Researcher: The target is a ketosteroid isomerase-like protein from Pseudomonas.

Its sequence is: MKARQPLIALLLGSLLSLSAVADDATQENVALIQKAFDDWRAGQGGIFNLLAEDAIWVVAGNSPVSCTYRTRKAFMKDAVKPITDKLATPIVPTVRQIVAQGSHVVAHWDGEATAKDGSRYENSYSWHMQVENGRITRVTAFLDTWRLVELMN

The starting binder is: DHPSEAEVQRLADEGMRQLLELRARGIKVNEIPFNAVARMYELNARAAELAEHGAGSDAGAAELERVQEEIEDLIYMLEYNLRMQLYLLSQQ

Folding the sequences together gives this model.
Amino acid sequence: MKARQPLIALLLGSLLSLSAVADDATQENVALIQKAFDDWRAGQGGIFNLLAEDAIWVVAGNSPVSCTYRTRKAFMKDAVKPITDKLATPIVPTVRQIVAQGSHVVAHWDGEATAKDGSRYENSYSWHMQVENGRITRVTAFLDTWRLVELMN
Amino acid sequence: DHPSEAEVQRLADEGMRQLLELRARGIKVNEIPFNAVARMYELNARAAELAEHGAGSDAGAAELERVQEEIEDLIYMLEYNLRMQLYLLSQQ
């Protein structure tokens, strides 16, 4: 009788099933974020539409533009609008890489625009996003805050 | 300062015209800016009603301010969602 062999097979099957479920959720989150960046670049909306109403957005660092915004509305009003008011063109995103583990997705992307004063605004971003139920509930954004401070002057 | 009822109407009408023009040219436009315009029409009517009939009380004045702030948020969201598409068209 080989009762231990059936038990070992069940344990291996269970581990594989858990791994497959985790991989599926990660793949779904990566696809969601990639599609949002693709849509942004194509003018079909943008990644901010994925923010939960109570999302928290942290601009990392110790610069004058570094702070925490609580809610999608506050972020759009107090961060995004002042930035876009300085720009003559929208920011055009180019995704470099998306990596993820479970509900955590990191997008490394470059942005470019022309400011209203005619200068170029170029930046490189790493957005560390928490994704829950197809919505972004938290972002910690890393970027060249020196470039952003220069734009906001 | 809050935009006037007439200015909100003009911005909503212009936004709708731009959205319909994009669709007529075969450009996909998601529902978000269309929903923003529809909501702008609704809230502008509400703001006008509050300005005429409700502004004589503290509660009515507070609701009017809240409605006007939401209208401004919608104007920004409409402009934000259209900006990339209008830019891409200008590069043709």
């Amino acid at each position: 009788m080989k009762a231990r062999q059936p038990l070992i097979a069940l344990l291996l099957g269970s581990l594989l099933s858990l791994s497959a479920v985790a991989d599926d959720a990660t793949q779904e989150n990566v696809a969601l974020i990639q599609k949002a960046f693709d849509d942004w670049r194509a003018g079909q909306g943008g990644i901010f539409n994925l923010l939960a109403e109570d999302a928290i957005w942290v601009v990392a660092g110790n610069s004058p533009v570094s702070c925490t915004y609580r809610t999608r509305k506050a972020f759009m009003k107090d961060a995004v609008k002042p930035i876009t008011d300085k720009l003559a063109t929208p920011i055009v995103p180019t995704v470099r890489q998306i990596v993820a583990q479970g509900s955590h997705v990191v997008a490394h992307w470059d942005g470019e625009a022309t400011a209203k004063d005619g200068s170029r605004y170029e930046n490189s971003y790493s957005w560390h996003m928490q994704v829950e139920n197809g919505r972004i509930t938290r972002v910690t954004a890393f970027l060249d805050t020196w470039r952003l401070v220069e734009l906001m002057n | 300062d809050h935009p006037s009822e007439a200015e909100v109407q003009r911005l909503a009408d212009e936004g709708m015209r731009q959205l319909l023009e994009l669709r007529a040219r075969g450009i996909k436009v998601n529902e978000i800016p269309f929903n923003a315009v529809a909501r702008m029409y609704e809230l502008n009517a509400r703001a006008a009603e509050l300005a005429e009939h409700g502004a004589g009380s503290d509660a009515g004045a507070a609701e009017l301010e809240r409605v006007q702030e939401e209208i401004e948020d919608l104007i920004y969201m409409l402009e934000y969602n259209l900006r990339m598409q209008l830019y891409l068209l200008s590069q043709q």

All structures and binding effects here are model predictions, so experiments might show something different.

The first candidate changes binder Lys28 to Arg. How does it compare?

Modeller: It is expected to bind about as well as the start, which remains the incumbent. This loop residue hydrogen-bonds to target Gln44 through its own backbone, and exchanging one positive side chain for another preserves that bond.

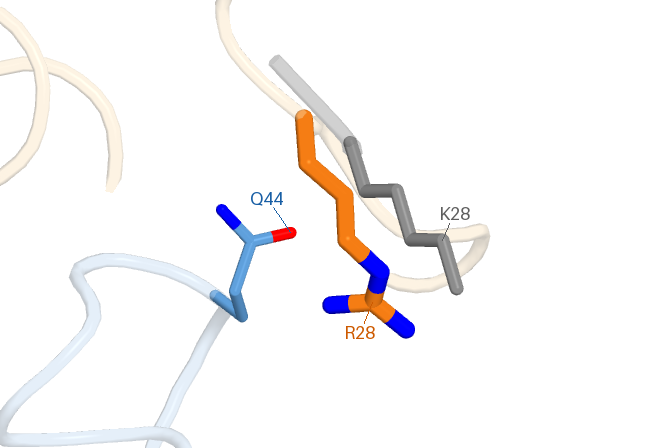
Binder Lys28 to Arg beside target Gln44, with the old side chain gray, the new one orange and target residues blue. Dashes in these pictures mark polar contacts in a single prediction; a bond that most other predictions lack is treated as absent in the text.

Researcher: What about Asn30 to Phe, in the same loop?

Modeller: That is expected to be a weaker binder, so Asn stays. Asn30 rests against target Gln44 and hydrogen-bonds to its backbone. A bulky ring may fit this spot poorly, but the candidate cannot be placed reliably on the target, so that explanation is tentative.

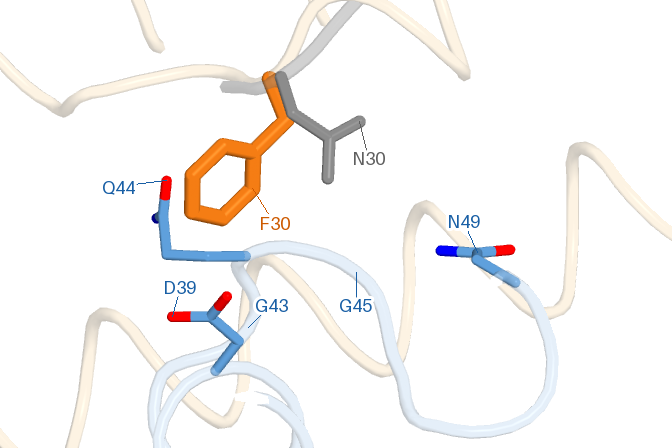
Binder Asn30 to Phe, overlaid on the earlier design's pose, near target Asp39, Gln44 and Asn49.

Researcher: And Tyr76 to Met, in the binder's third helix?

Modeller: Predicted binding is about the same, and Tyr stays. The tyrosine lies against target Val80 and Lys81 and hydrogen-bonds to Thr84. Methionine instead meets target Met76 and Lys77, while binder Met77 and Tyr80 gain packing, which may offset the loss.

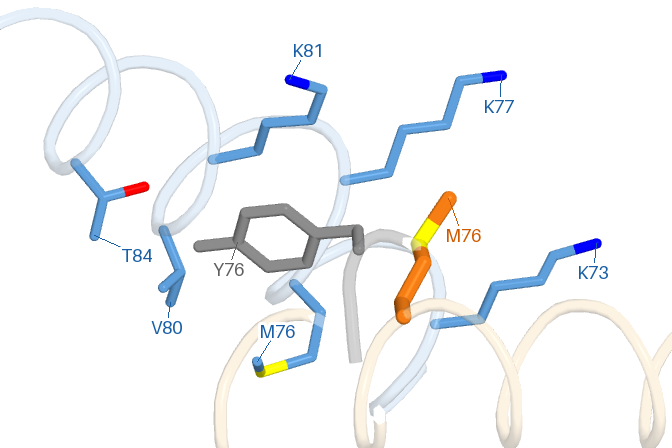
Binder Tyr76 to Met among target Met76, Lys77, Val80, Lys81 and Thr84.

Researcher: How does Glu69 to Asn fare, earlier in that helix?

Modeller: It is expected to be a stronger binder and becomes the incumbent. Glu69 has no lasting target contact, whereas the shorter, neutral Asn hydrogen-bonds to target Lys73. Binder Met77 also settles against target Asn49 and Arg72, and binder Glu79 forms a salt bridge with target Lys81, so the benefit may extend beyond one bond.

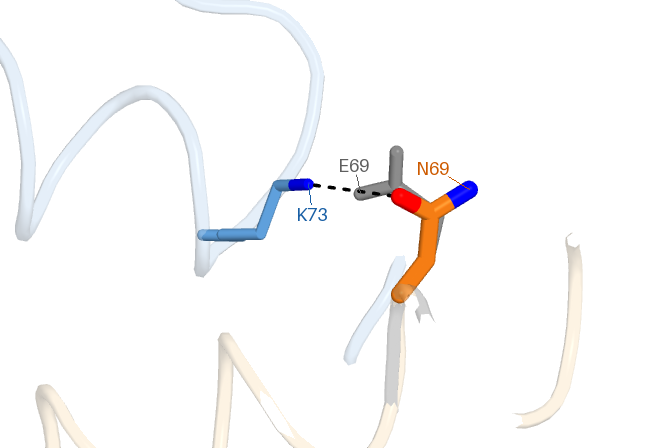
Binder Glu69 to Asn beside target Lys73, with the old binder overlaid on the new pose.

Researcher: What happens with Ala36 to Tyr, in the binder's second helix?

Modeller: A much stronger binder is expected, and this is the new incumbent. Alanine makes no steady contact, but tyrosine both packs against target Asn49 and hydrogen-bonds to it. A long aromatic side chain with a polar tip plausibly spans a gap that a methyl group cannot. Elsewhere, binder Asp73 gains a hydrogen bond to the backbone of target Lys73.

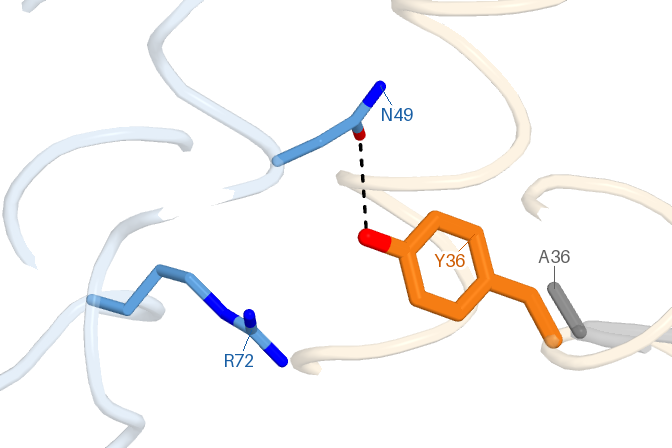
Binder Ala36 to Tyr with target Asn49 and Arg72.

Researcher: Suppose Ile32 to Asp, in the second helix, comes together with Gln85 to Tyr, in the third?

Modeller: The pair is expected to make a stronger binder, and both substitutions carry forward. Asp32 keeps isoleucine's packing against target Asn49 and adds a hydrogen bond, as suits an amide partner. Binder position 85 trades a hydrogen bond to the backbone of target Gly43 for one to that of Gln44, and its ring lies against Gln44. Since they arrive together, neither can be given the credit.

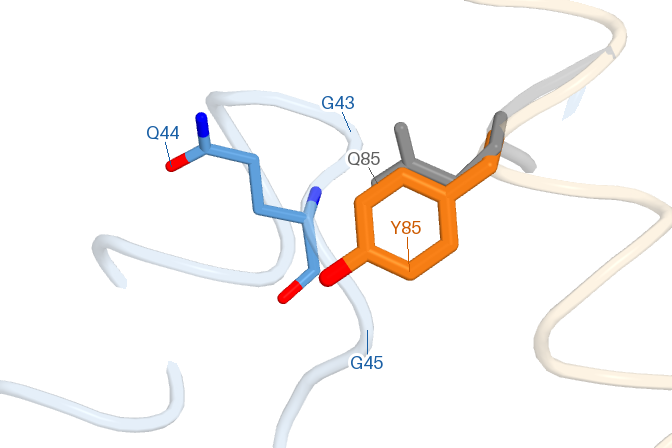
Binder Gln85 to Tyr beside target Gly43, Gln44 and Gly45.

Researcher: What does Leu88 to Ala do, near the end of the third helix?

Modeller: It leaves expected binding essentially unchanged, so the incumbent stands. Leucine only grazes target Ala42, Gly43 and Gln44, and alanine just brushes Gly43. There seems to be little packing to lose.

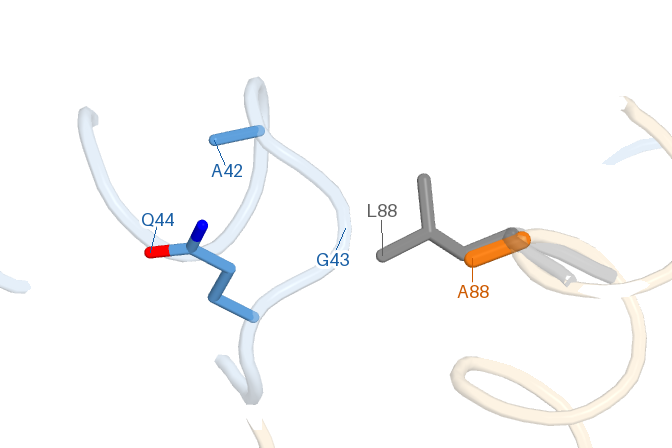
Binder Leu88 to Ala near target Ala42, Gly43 and Gln44.

Researcher: And Glu70 to Thr with Leu74 to Ile, both in that helix?

Modeller: The candidate is predicted to be on a par with the incumbent, and neither substitution is kept. Threonine removes a negative charge near target Glu53, while isoleucine gives up a faint contact with target Arg72. Binder Tyr36 also loses its packing against target Asn49. These effects may be small or may cancel.

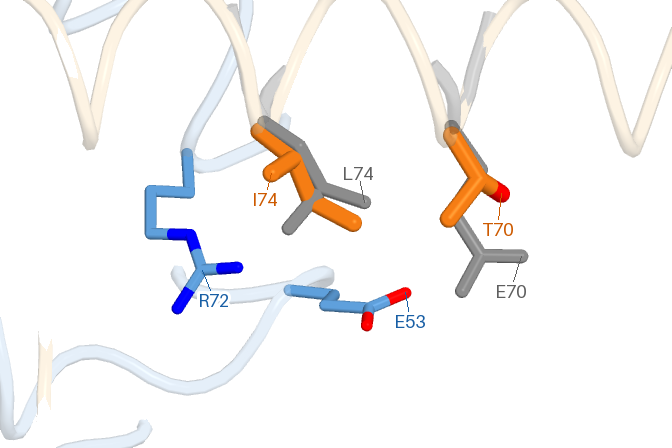
Binder Glu70 to Thr and Leu74 to Ile with target Glu53 and Arg72.

Researcher: How about Asp73 to Tyr plus Tyr85 to Thr, also in the third helix?

Modeller: This is expected to be a much weaker binder, and it is set aside. Binder Asp73, though close to negative target Glu53, forms a salt bridge with target Arg72 and hydrogen-bonds to the backbone of Lys73. Tyrosine loses both, instead packing against target Arg72, Lys73 and Met76 and bonding to the backbone of Phe48.

Binder Thr85 exchanges the contacts with target Gln44 for a hydrogen bond to the Gly43 backbone. The lost charge pair, the added bulk or the missing ring at 85 could each contribute, and this candidate cannot separate them.

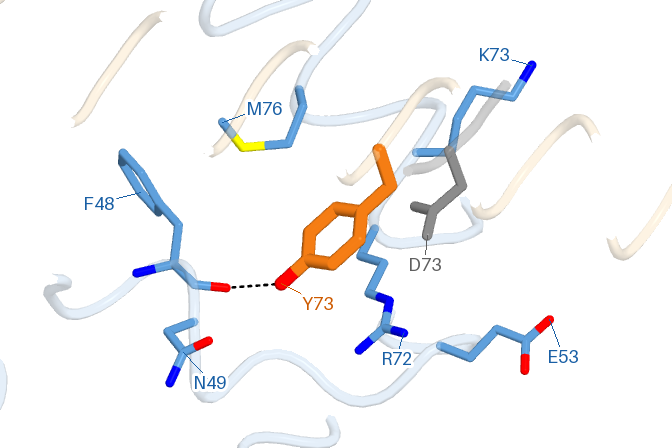
Binder Asp73 to Tyr among target Phe48, Glu53, Arg72, Lys73 and Met76.

Researcher: What follows from Arg83 to Lys, further along the helix?

Modeller: No real change in binding is expected, and Arg stays. Lysine keeps the salt bridge with target Asp85 and the hydrogen bond to the Thr84 side chain. Arginine's extra packing and backbone bond to that threonine appear dispensable.

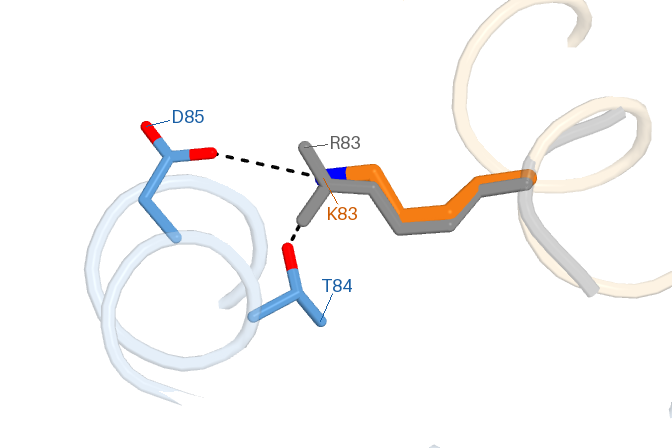
Binder Arg83 to Lys with target Thr84 and Asp85.

Researcher: Back in the binder's loop, what about Asn30 to Ser?

Modeller: It should bind about equally well, according to the predictions, and is not adopted. Serine loses the hydrogen bond to the backbone of target Gln44 and finds no other partner. This suggests that phenylalanine's problem is bulk more than a missing bond, although the surrounding design now differs.

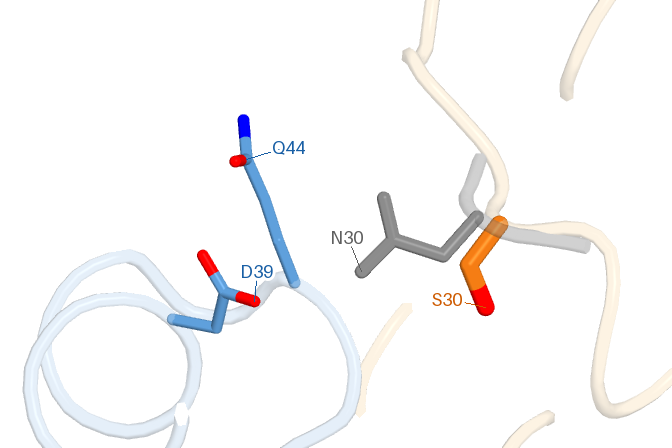
Binder Asn30 to Ser near target Asp39 and Gln44.

Researcher: And Glu72 to Ala, in the third helix?

Modeller: Expected binding holds level, so the incumbent remains. Binder Glu72 leans on target Lys73 and forms a salt bridge with it, while alanine hardly reaches it. Binder Tyr76 picks up packing against that lysine, perhaps compensating.

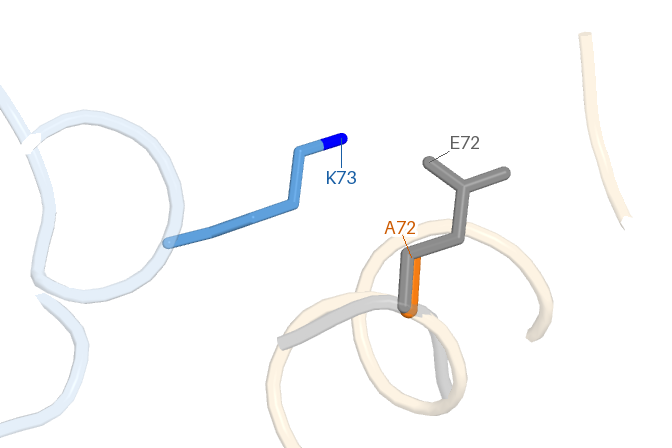
Binder Glu72 to Ala beside target Lys73.

Researcher: How does Asp32 to Gln compare, in the second helix?

Modeller: It is expected to be a far weaker binder, so Asp stays. Glutamine loses both the packing and the hydrogen bond with target Asn49. Binder Asn30 also loses its bond to target Gln44, and binder Asn69 and Asp73 lose theirs to target Lys73. The longer, neutral side chain may fit poorly here and disturb how the whole binder sits.

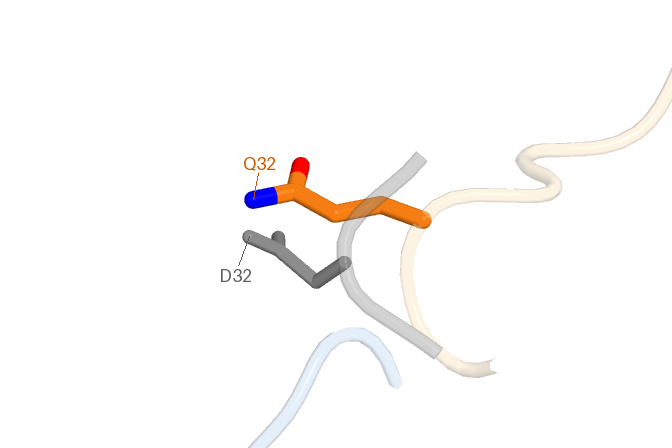
Binder Asp32 to Gln, with the old binder overlaid on the new pose and no target residue near enough to draw.

Researcher: What about Tyr87 to His, late in the third helix?

Modeller: Neither a stronger nor a weaker binder is expected, and Tyr is retained. Both rings lie against target Thr89 and Pro90. Binder Asp32 loses its hydrogen bond to target Asn49 here too, so that bond alone probably does not explain the glutamine result.

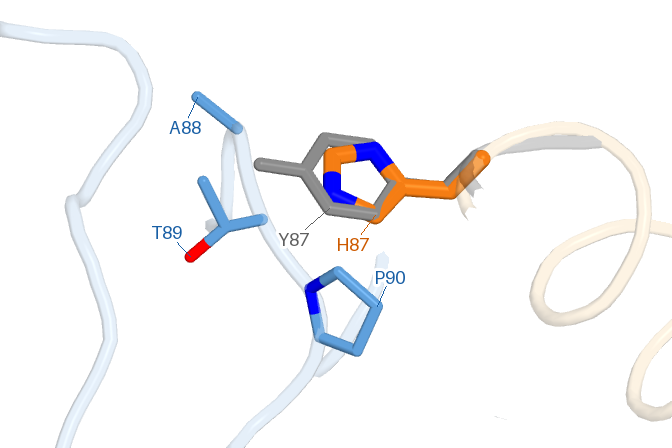
Binder Tyr87 to His with target Ala88, Thr89 and Pro90.

Researcher: And Met84 to Gln, one turn earlier?

Modeller: Predicted binding is much the same, so Met stays. Methionine nestles against target Trp40, Gly43 and Gly45, whereas glutamine hydrogen-bonds to the Gly45 backbone. With its accessible backbone, this glycine-rich patch seems to accept either kind of neighbour.

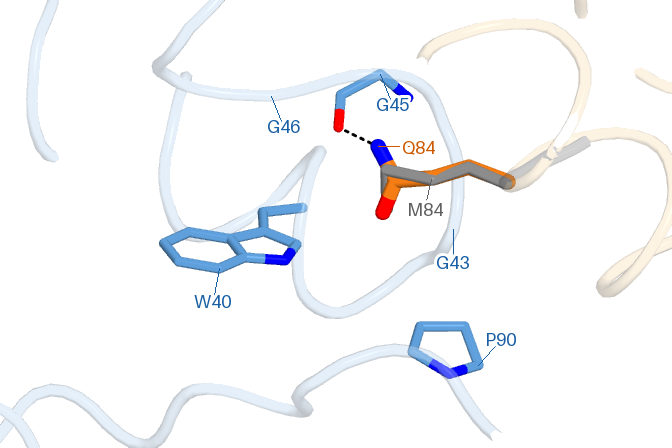
Binder Met84 to Gln near target Trp40, Gly43 and Gly45.

Researcher: What does reversing a charge in that helix do, with Glu79 to Arg?

Modeller: It makes little difference to expected binding and is not carried forward. Glutamate packs against target Lys81 and forms a salt bridge with it, while arginine has no stable target contact. The contacts do not explain why that loss is tolerated.

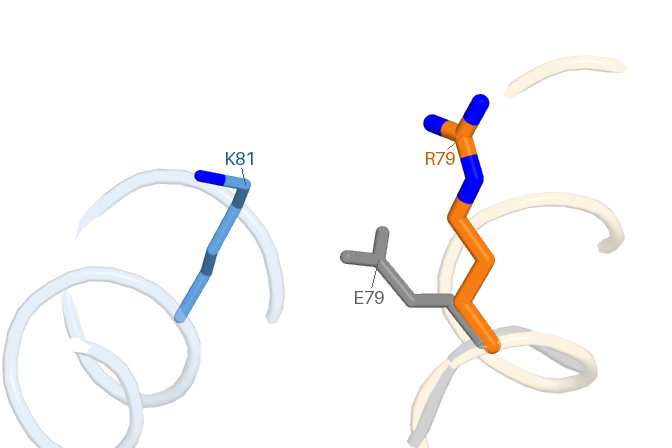
Binder Glu79 to Arg beside target Lys81.

Researcher: How about Met84 to Ser?

Modeller: A comparable binder is expected, leaving the incumbent in place. The small serine only skims target Gly43 and Gly45 and no longer reaches Trp40. Taken with glutamine, it suggests that methionine's packing adds little.

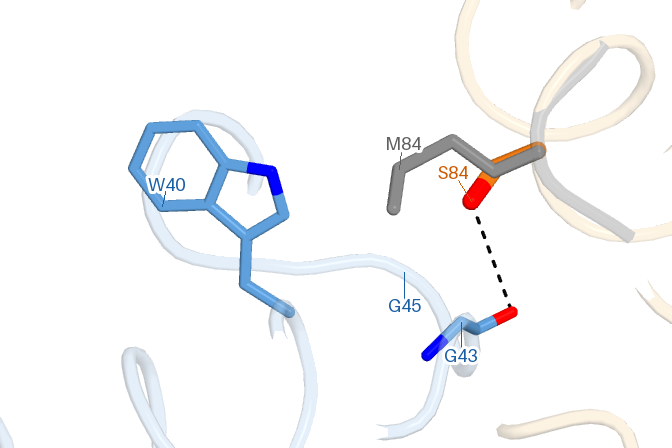
Binder Met84 to Ser with target Trp40, Gly43 and Gly45.

Researcher: And Tyr87 to Phe?

Modeller: It is expected to match the incumbent, so Tyr stays. Phenylalanine covers target Thr89 and Pro90 as tyrosine does, which suggests that the hydroxyl is unnecessary.

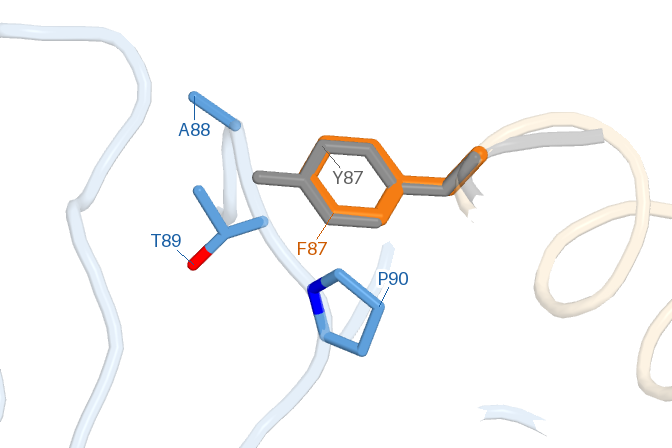
Binder Tyr87 to Phe with target Ala88, Thr89 and Pro90.

Researcher: Which design ranks best overall?

Modeller: The one combining Glu69 to Asn, Ala36 to Tyr, Ile32 to Asp and Gln85 to Tyr. It is expected to be a much stronger binder than the start, and its interface is predicted with confidence.

Its sequence is: DHPSEAEVQRLADEGMRQLLELRARGIKVNEDPFNYVARMYELNARAAELAEHGAGSDAGAAELERVQNEIEDLIYMLEYNLRMYLYLLSQQ

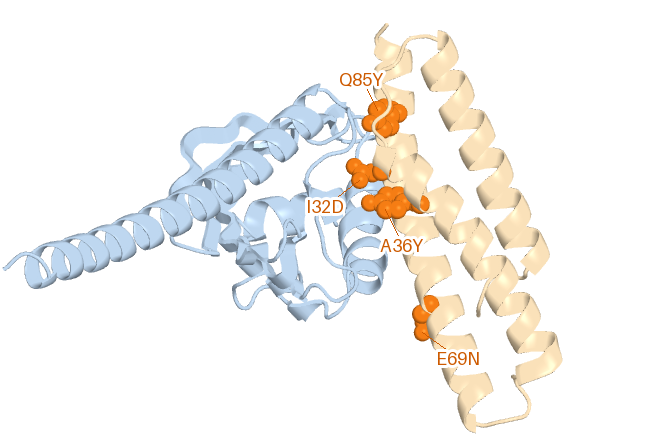
The whole final complex, with the target pale blue, the binder pale orange and side chains that differ from the start as orange spheres.

Researcher: So what does this target want from a binder?

Modeller: The predictions favor side chains that both pack against and hydrogen-bond to target Asn49: a tyrosine at binder position 36, the clearest single gain, and a short, acidic Asp at 32. At target Arg72 and Lys73, they favor a neutral hydrogen-bonding Asn at binder position 69, probably with an acidic residue at 73. Binder Tyr85 appears to suit target Gln44, though the evidence for positions 73 and 85 comes only from paired substitutions.

Other binder positions look more forgiving. Either Arg or Lys serves at 83, all three rings tried serve at 87, and the substitutions at 28, 72, 76, 79, 84 and 88 each leave predicted binding about level, even when a salt bridge disappears. The predictions argue against a bulky ring at 30, glutamine at 32, and the combination of tyrosine at 73 with threonine at 85.